# Tuning a minibinder against a PTS system fructose IIA component

The target, a PTS system fructose IIA component from Anaerococcus: MANAVIATSHASLASGVYSAVKMIAGEFENLRIQEFKENDNLDEFDKKLKENYKSLKDYENVIVLADLAGGTPFNRAVMTLGDLPNVRVIAGLNFASLYQALNSCGNLDDSVEEIINIGKESVIQYKNEKEIEDDNFEDGI

The starting 71-residue minibinder: MAEDVTAAEALEIKQRLIEELRAARRRVAEEGASPETERRIEELRRRRLKYFILYFSLRMGDVAVFERMYP

Computed backbone of the complex, before any changes:
């Protein structure tokens, strides 16, 4: 069974990242998006987090994927859902972490580990490894 | 060649590597780390990332940059 995901962010970051995932991989029914907007009420934000969690009761596990550790979406998710045994709260929302979370299943802690790892490891600098290998030539040019 | 691998095959290889990573990490948790197990985990992580990138390269229909990264 797939894990469910609550993608939560300041502003439209969560919906923006999902728009890219959707373009490439299609729609996901196991997703809820919750965005914190300027002037939002914190108590209403908490209430909506709980409502989104309850709407996912057919899933065994829920992964909350927030944009920024220490930001409002992350902090409220930790405070409202973070102690539930079937919930994990992760920061570091990007294309790879969201894609991996939406396709994750099975053991929750194993799923979280891979989401975090691919989210970090997908942040790379382009390197032309052909040119590095070609540097074995002596300078004759 | 990356052109010889379909997107479905790349995804399947990636999933298999994730399972191998889980198994290798479990073994370290049970038996302790060694230079050999650390090298195996690092190799598996790099290969998993390679096929993750290959999958999306194939889905977008262009592997030329991928092949420069992974000759």
């Amino acid at each position: 069974m797939a894990n469910a995901v609550i993608a939560t962010s300041h502003a439209s970051l969560a919906s923006g990242v999902y728009s890219a995932v959707k373009m490439i991989a299609g729609e996901f029914e196991n997703l809820r998006i919750q965005e914190f907007k300027e002037n939002d009420n914190l108590d209403e934000f908490d209430k909506k987090l709980k409502e989104n969690y309850k709407s996912l009761k057919d899933y065994e596990n829920v992964i909350v994927l927030a944009d920024l550790a220490g930001g409002t979406p992350f902090n409220r998710a930790v405070m409202t859902l973070g102690d539930l045994p079937n919930v994990r709260v992760i920061a570091g929302l990007n294309f790879a972490s969201l894609y991996q979370a939406l396709n994750s299943c099975g053991n929750l802690d194993d799923s979280v580990e891979e989401i975090i790892n691919i989210g970090k490891e997908s942040v790379i600098q382009y390197k032309n490894e052909k040119e590095i290998e070609d540097d074995n030539f002596e300078d004759g040019i | 060649m990356a052109e010889d691998v379909t997107a479905a095959e790349a995804l399947e290889i990636k999933q298999r590597l994730i399972e191998e990573l889980r198994a290798a990490r479990r073994r370290v948790a049970e038996e302790g780390a060694s230079p050999e197990t650390e090298r195996r985990i690092e190799e598996l992580r790099r290969r998993r990332l390679k096929y993750f990138i290959l999958y999306f390269s194939l889905r977008m229909g262009d592997v030329a940059v991928f092949e420069r990264m992974y000759p």

The target site combined a hydrophobic patch (Ile24, Phe95, Ala96, Tyr99, Ile118), an acidic helix face (Asp110, Glu113, Glu114, Glu121) and a loop bearing Tyr126. The binder's second helix covered the patch, arginines from its first two helices met the acids, and its third helix lay against the loop.

All structures here were computed rather than measured, so every effect on binding is a prediction. Each mutant was compared with the parent, the best design up to that point.

## 1. I53L and M60I

On the binder's second helix, Ile53 grazed target Ile124 and Met60 rested against target Ile24. The mutant came out ahead in the prediction and became the parent. Both replacements kept those contacts, while binder Phe52 and Tyr55 gained packing against target Tyr99. The less flexible Ile60 may have helped seat the helix, though either swap could have been responsible.

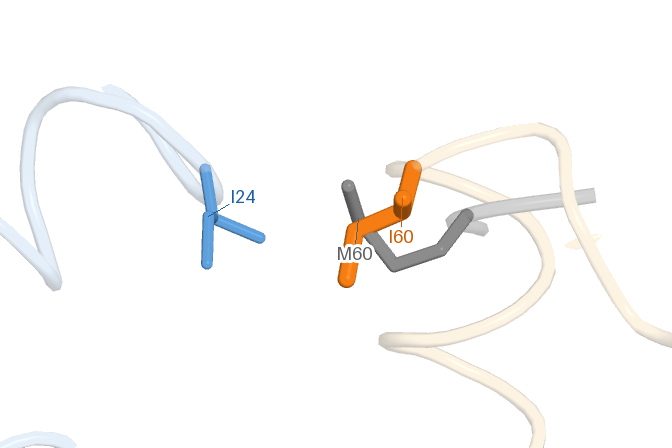
M60I beside target Ile24, with the old side chain gray, the new one orange and the target blue. Dashes in these pictures mark polar contacts in a single prediction; a bond that most other predictions lack is treated as absent in the text.

## 2. Y55V and M69V

Binder Tyr55 lay against target Tyr99, and binder Met69 against target Tyr126. Shortening both was predicted to destabilize the complex severely, so the parent stayed. No reliable bound arrangement emerged. Valine may have been too short to reach one or both rings.

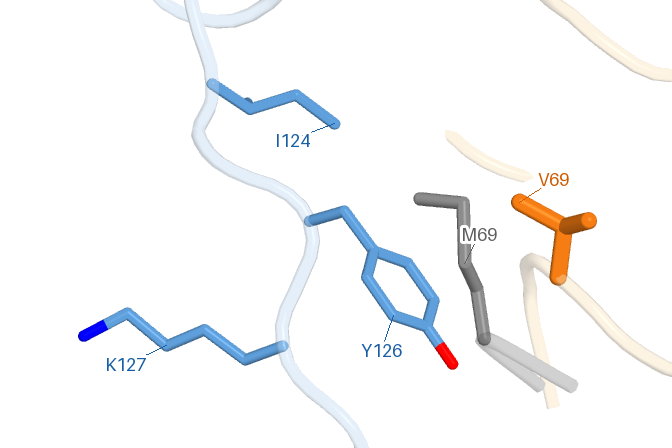
M69V with target Ile124, Tyr126 and Lys127.

## 3. E3D and M69F

Glu3, near the binder's N-terminus, had no lasting target contact, whereas Met69 touched target Tyr126. This pair underperformed badly in silico and was dropped. Its placement was uncertain, but two setbacks involving Met69 suggested that flexible methionine suited the target loop better than a branched or aromatic group.

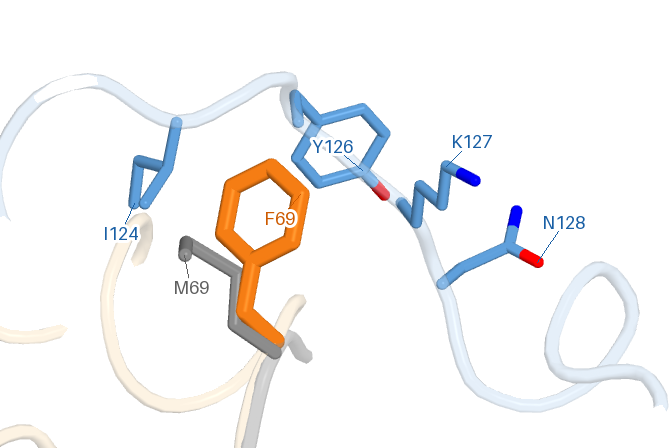
M69F overlaid on the parent's pose, near target Ile124, Tyr126, Lys127 and Asn128.

## 4. I18Y and R45H

Binder Ile18 leaned on target Glu114, and binder Arg45 formed a salt bridge with target Glu121. The mutant was expected to be a much weaker binder and was set aside. It could not be positioned reliably. Histidine, shorter and mostly neutral, probably replaced arginine poorly, and tyrosine may have added crowding.

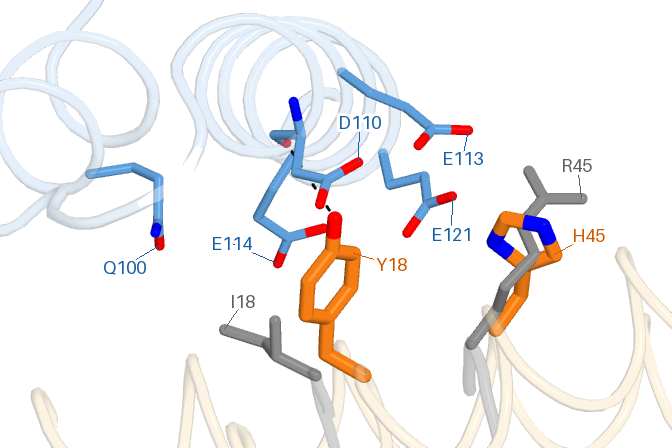
I18Y and R45H with target Gln100, Asp110, Glu113, Glu114 and Glu121.

## 5. Y51F and V65A

Binder Tyr51 lacked a regular target partner, while Val65, on the third helix, met target Tyr126. The prediction put this mutant far behind the parent, with no dependable binding geometry. Alanine may have left the target ring poorly covered, or the lost hydroxyl may have mattered within the binder.

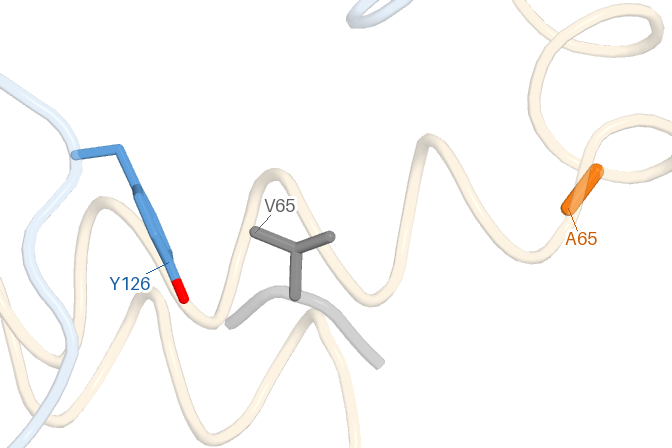
V65A overlaid on the parent's pose, beside target Tyr126.

## 6. L11I and Y55V

Binder Leu11 brushed target Tyr99, and binder Tyr55 packed against it. Predicted binding was essentially unchanged, and the parent was retained. Ile11 made no consistent contact and Val55 only skimmed the ring. Binder Arg59 lost its hydrogen bond to the target Ile24 backbone, but new salt bridges from binder Arg22 and Arg25 may have compensated. Tolerance of Y55V here pointed toward M69V as the likelier problem in mutant 2.

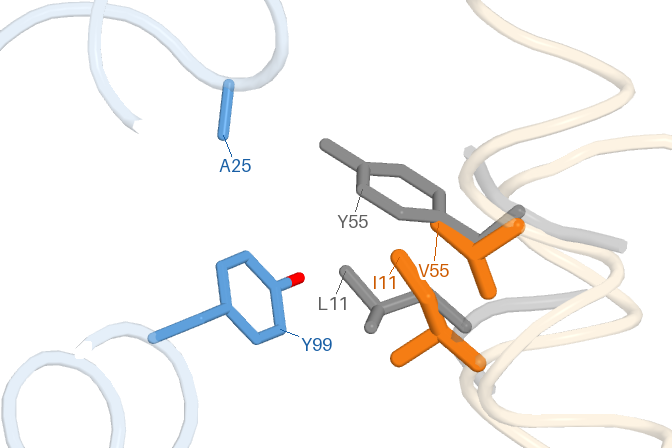
Y55V and L11I with target Ala25 and Tyr99.

## 7. R22F and P71L

Arg22, on the binder's first helix, sat against target Asp110, and the binder's terminal Pro71 against target Glu129. These swaps were predicted to weaken binding greatly and were discarded. The new contacts could not be trusted, but exchanging a positive charge for a nonpolar ring beside acidic residues was a plausible cause.

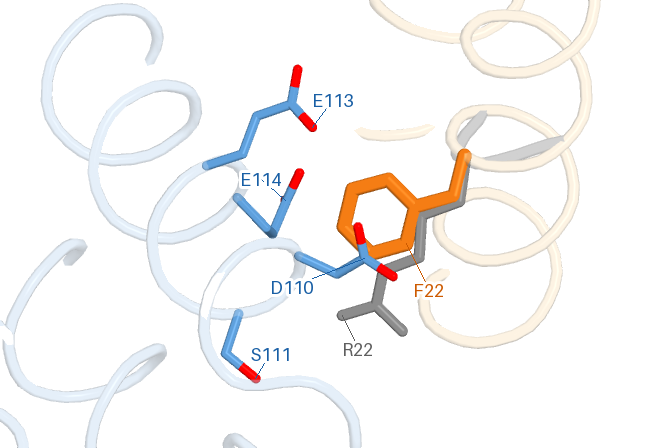
R22F overlaid on the parent's pose, near target Asp110, Ser111, Glu113 and Glu114.

## 8. R48V and K50Y

Binder Arg48 formed salt bridges with target Glu114 and Glu121 and lay across target Ile118; binder Lys50 had no stable partner. The mutant fell far behind in the prediction and was not kept. No convincing complex formed in the model, perhaps because valine offered neither the reach nor the charge to span two glutamates.

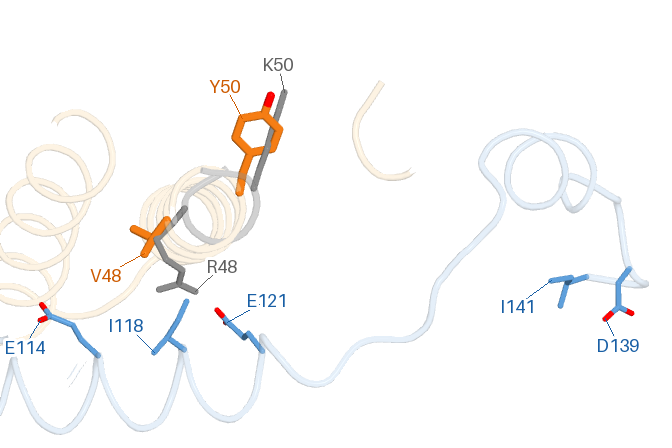
R48V and K50Y with target Glu114, Ile118, Glu121, Asp139 and Ile141.

## 9. L11Q and E19L

On the binder's first helix, Leu11 lightly touched target Tyr99, and Glu19 made no persistent contact. This mutant outperformed the parent in silico and replaced it. Gln11 hydrogen-bonded to target Tyr99, Leu19 stayed off the interface, and binder Arg22 gained a salt bridge to target Asp110. The amide plausibly suited tyrosine's hydroxyl, although removing a negative charge could also have helped against this acidic site.

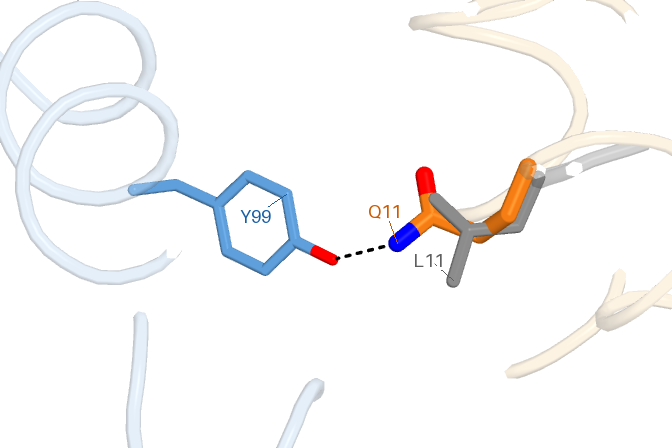
L11Q beside target Tyr99.

## 10. R22A and R45W

Binder Arg22 and Arg45 formed salt bridges with target Asp110 and Glu121, respectively. Replacing both was predicted to destabilize the complex sharply, and neither swap survived. The binder had no well-defined position, probably because two charge pairs were lost at once.

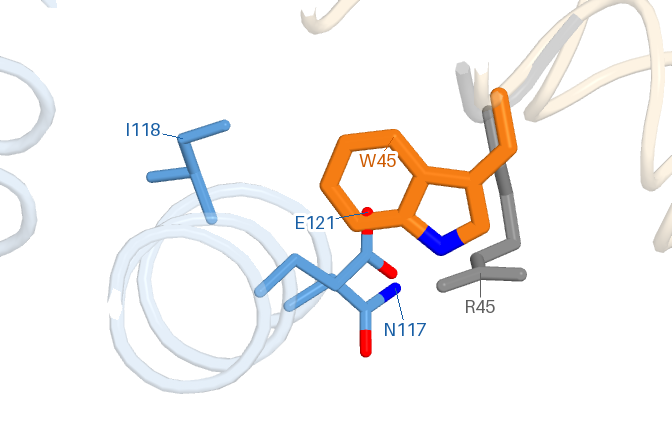
R45W overlaid on the parent's pose, near target Asn117, Ile118 and Glu121.

## 11. R48Q and F56H

Binder Arg48 bridged target Glu114 and Glu121, while binder Phe56 nestled among target Ile24, Phe95 and Tyr99. A far weaker binder was expected, so the parent stood. The model gave no credible placement. Glutamine removed a charge and histidine brought polarity to a hydrophobic pocket; either could have been costly.

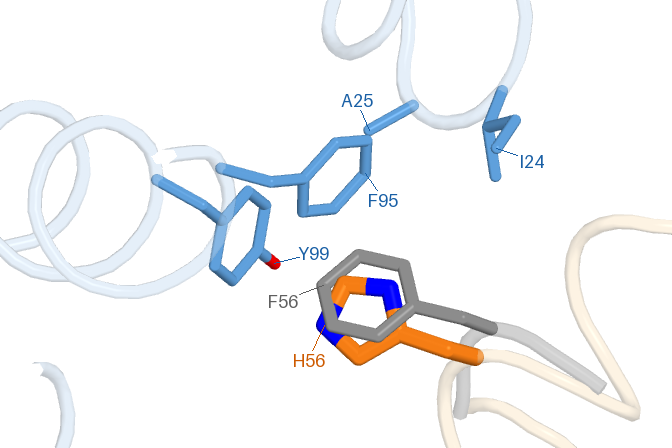
F56H overlaid on the parent's pose, among target Ile24, Ala25, Phe95 and Tyr99.

## 12. A8E and K14D

On the binder's first helix, Ala8 had no regular target contact, and Lys14 hydrogen-bonded to target Gln100. The swaps were predicted to strengthen binding and were carried forward. Neither new acid engaged the target steadily. Binder Arg22 traded its salt bridge with target Asp110 for one with Glu114 and hydrogen-bonded to the target Cys105 backbone, while binder Ile18 lost its packing and Arg45 its salt bridge. These mixed changes did not clearly explain the gain.

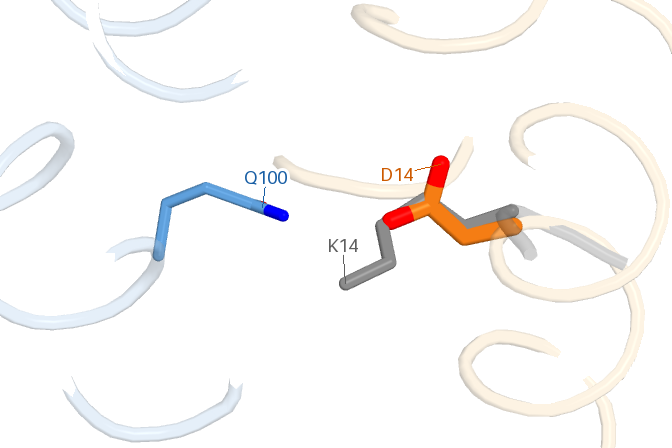
K14D beside target Gln100.

## 13. R22E and L53S

Binder Arg22 now touched target Cys105, Asp110 and Glu114, and binder Leu53 grazed target Ile124. In silico, the mutant underperformed heavily and was rejected. Its bound position was unresolved. Glutamate was probably repelled by the target's acids, though serine may also have loosened the second helix.

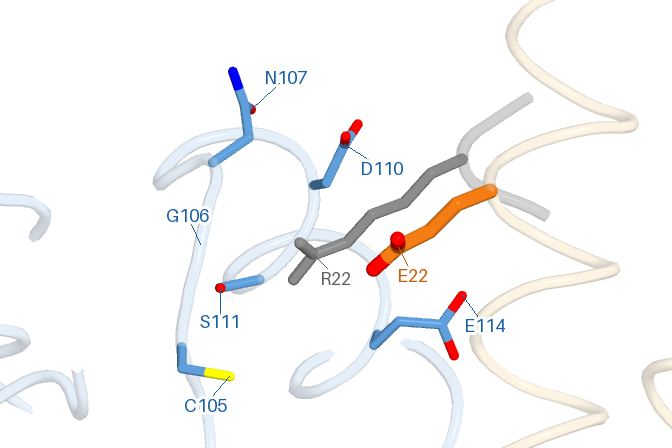
R22E with target Cys105, Gly106, Asn107, Asp110, Ser111 and Glu114.

## 14. A64G and Y70F

Neither Ala64, on the binder's third helix, nor Tyr70, in its tail, contacted the target consistently. The pair was predicted to stabilize the complex and entered the parent. Gly64 remained unengaged, Phe70 just reached target Ile124, and binder Met69 gained packing on that same residue. Losing the hydroxyl may have let the tail settle against this nonpolar spot, though glycine could have contributed.

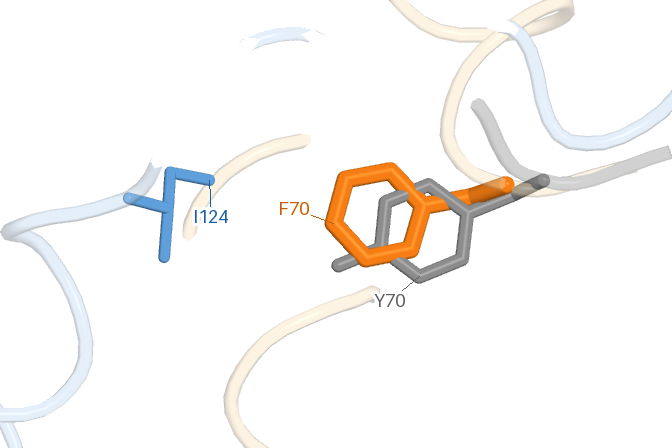
Y70F beside target Ile124.

## 15. I60A and E67D

Binder Ile60 rested on target Ile24, and binder Glu67 skimmed target Lys130. The mutant came out behind in the prediction, leaving the parent in place. Neither shorter side chain held a contact, and binder Tyr55 lost its packing against target Tyr99. Alanine was probably too small to cover this part of the hydrophobic patch.

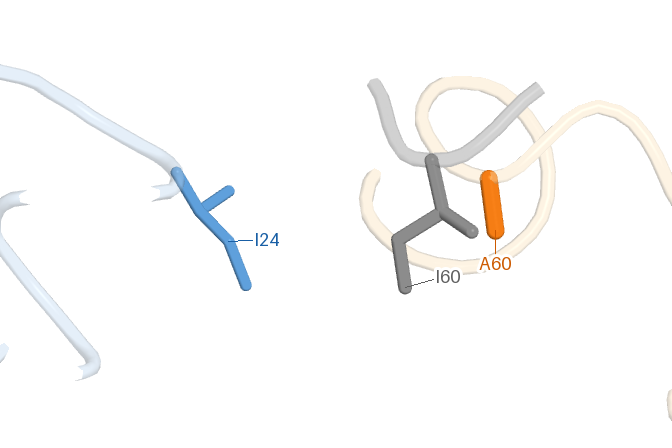
I60A beside target Ile24.

## 16. Q11W and R22H

Binder Gln11 hydrogen-bonded to target Tyr99, while binder Arg22 engaged target Cys105, Asp110 and Glu114. Binding was predicted to weaken greatly, and both swaps were dropped. Trp11 kept the hydrogen bond. His22 touched both acids but lacked arginine's salt bridge and backbone hydrogen bond. That loss seemed the likelier cause, despite salt bridges gained by binder Arg26 and Arg48.

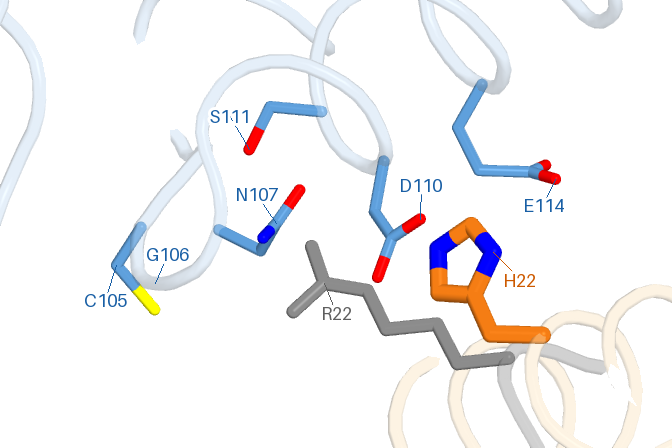
R22H with target Cys105, Gly106, Asn107, Asp110, Ser111 and Glu114.

## 17. R45N and F52V

In this parent, binder Arg45 again paired with target Glu121, and binder Phe52 covered target Ala96, Tyr99 and Ile118. The mutant underperformed in silico and was not adopted. Asn45 touched target Asn117 instead, Val52 reached only target Ile118, and binder Phe56 lost contact with target Ile24. Thinner packing and the missing charge pair may both have mattered.

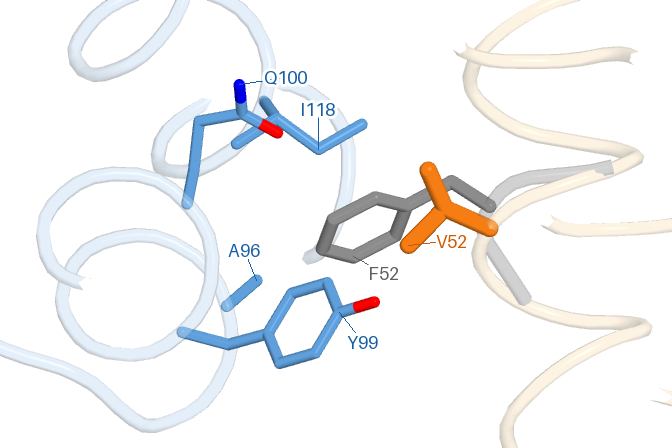
F52V with target Ala96, Tyr99, Gln100 and Ile118.

## The resulting design and what the target wants

Mutant 14 was the best overall and came out far ahead of the start in the prediction, with a confidently modelled interface. It carried A8E, L11Q, K14D, E19L, I53L, M60I, A64G and Y70F.

Its sequence: MAEDVTAEEAQEIDQRLILELRAARRRVAEEGASPETERRIEELRRRRLKYFLLYFSLRIGDVGVFERMFP

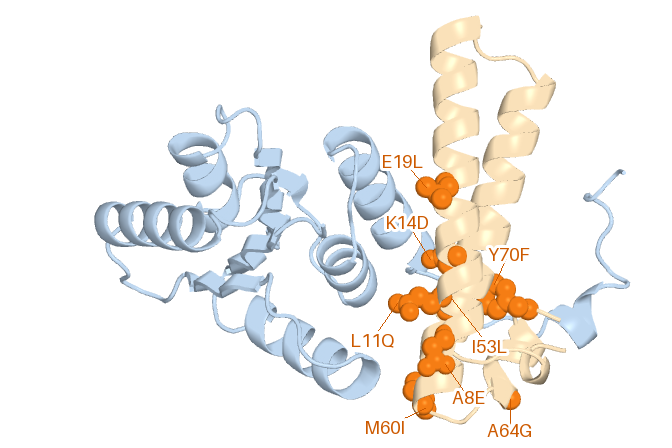
The final complex, with the target pale blue, the binder pale orange and side chains that differ from the start as orange spheres.

Because swaps came in pairs, preferences at single positions remain inferences. The predictions favored a hydrophobic center, with binder Phe52 and Phe56 on the patch around target Tyr99 and a sizable aliphatic side chain at binder position 60 against target Ile24. Binder Tyr55 appeared more forgiving, and glutamine at position 11 supplied a hydrogen bond nearby.

On one flank, they favored long, positive side chains at binder positions 22, 45 and 48, facing the acidic helix. On the other, they favored binder Val65 and Met69 against target Tyr126. The changes to avoid were neutralizing or reversing those charges, shrinking the central phenylalanines or making them polar, and reshaping the side chains that covered the target's Tyr126.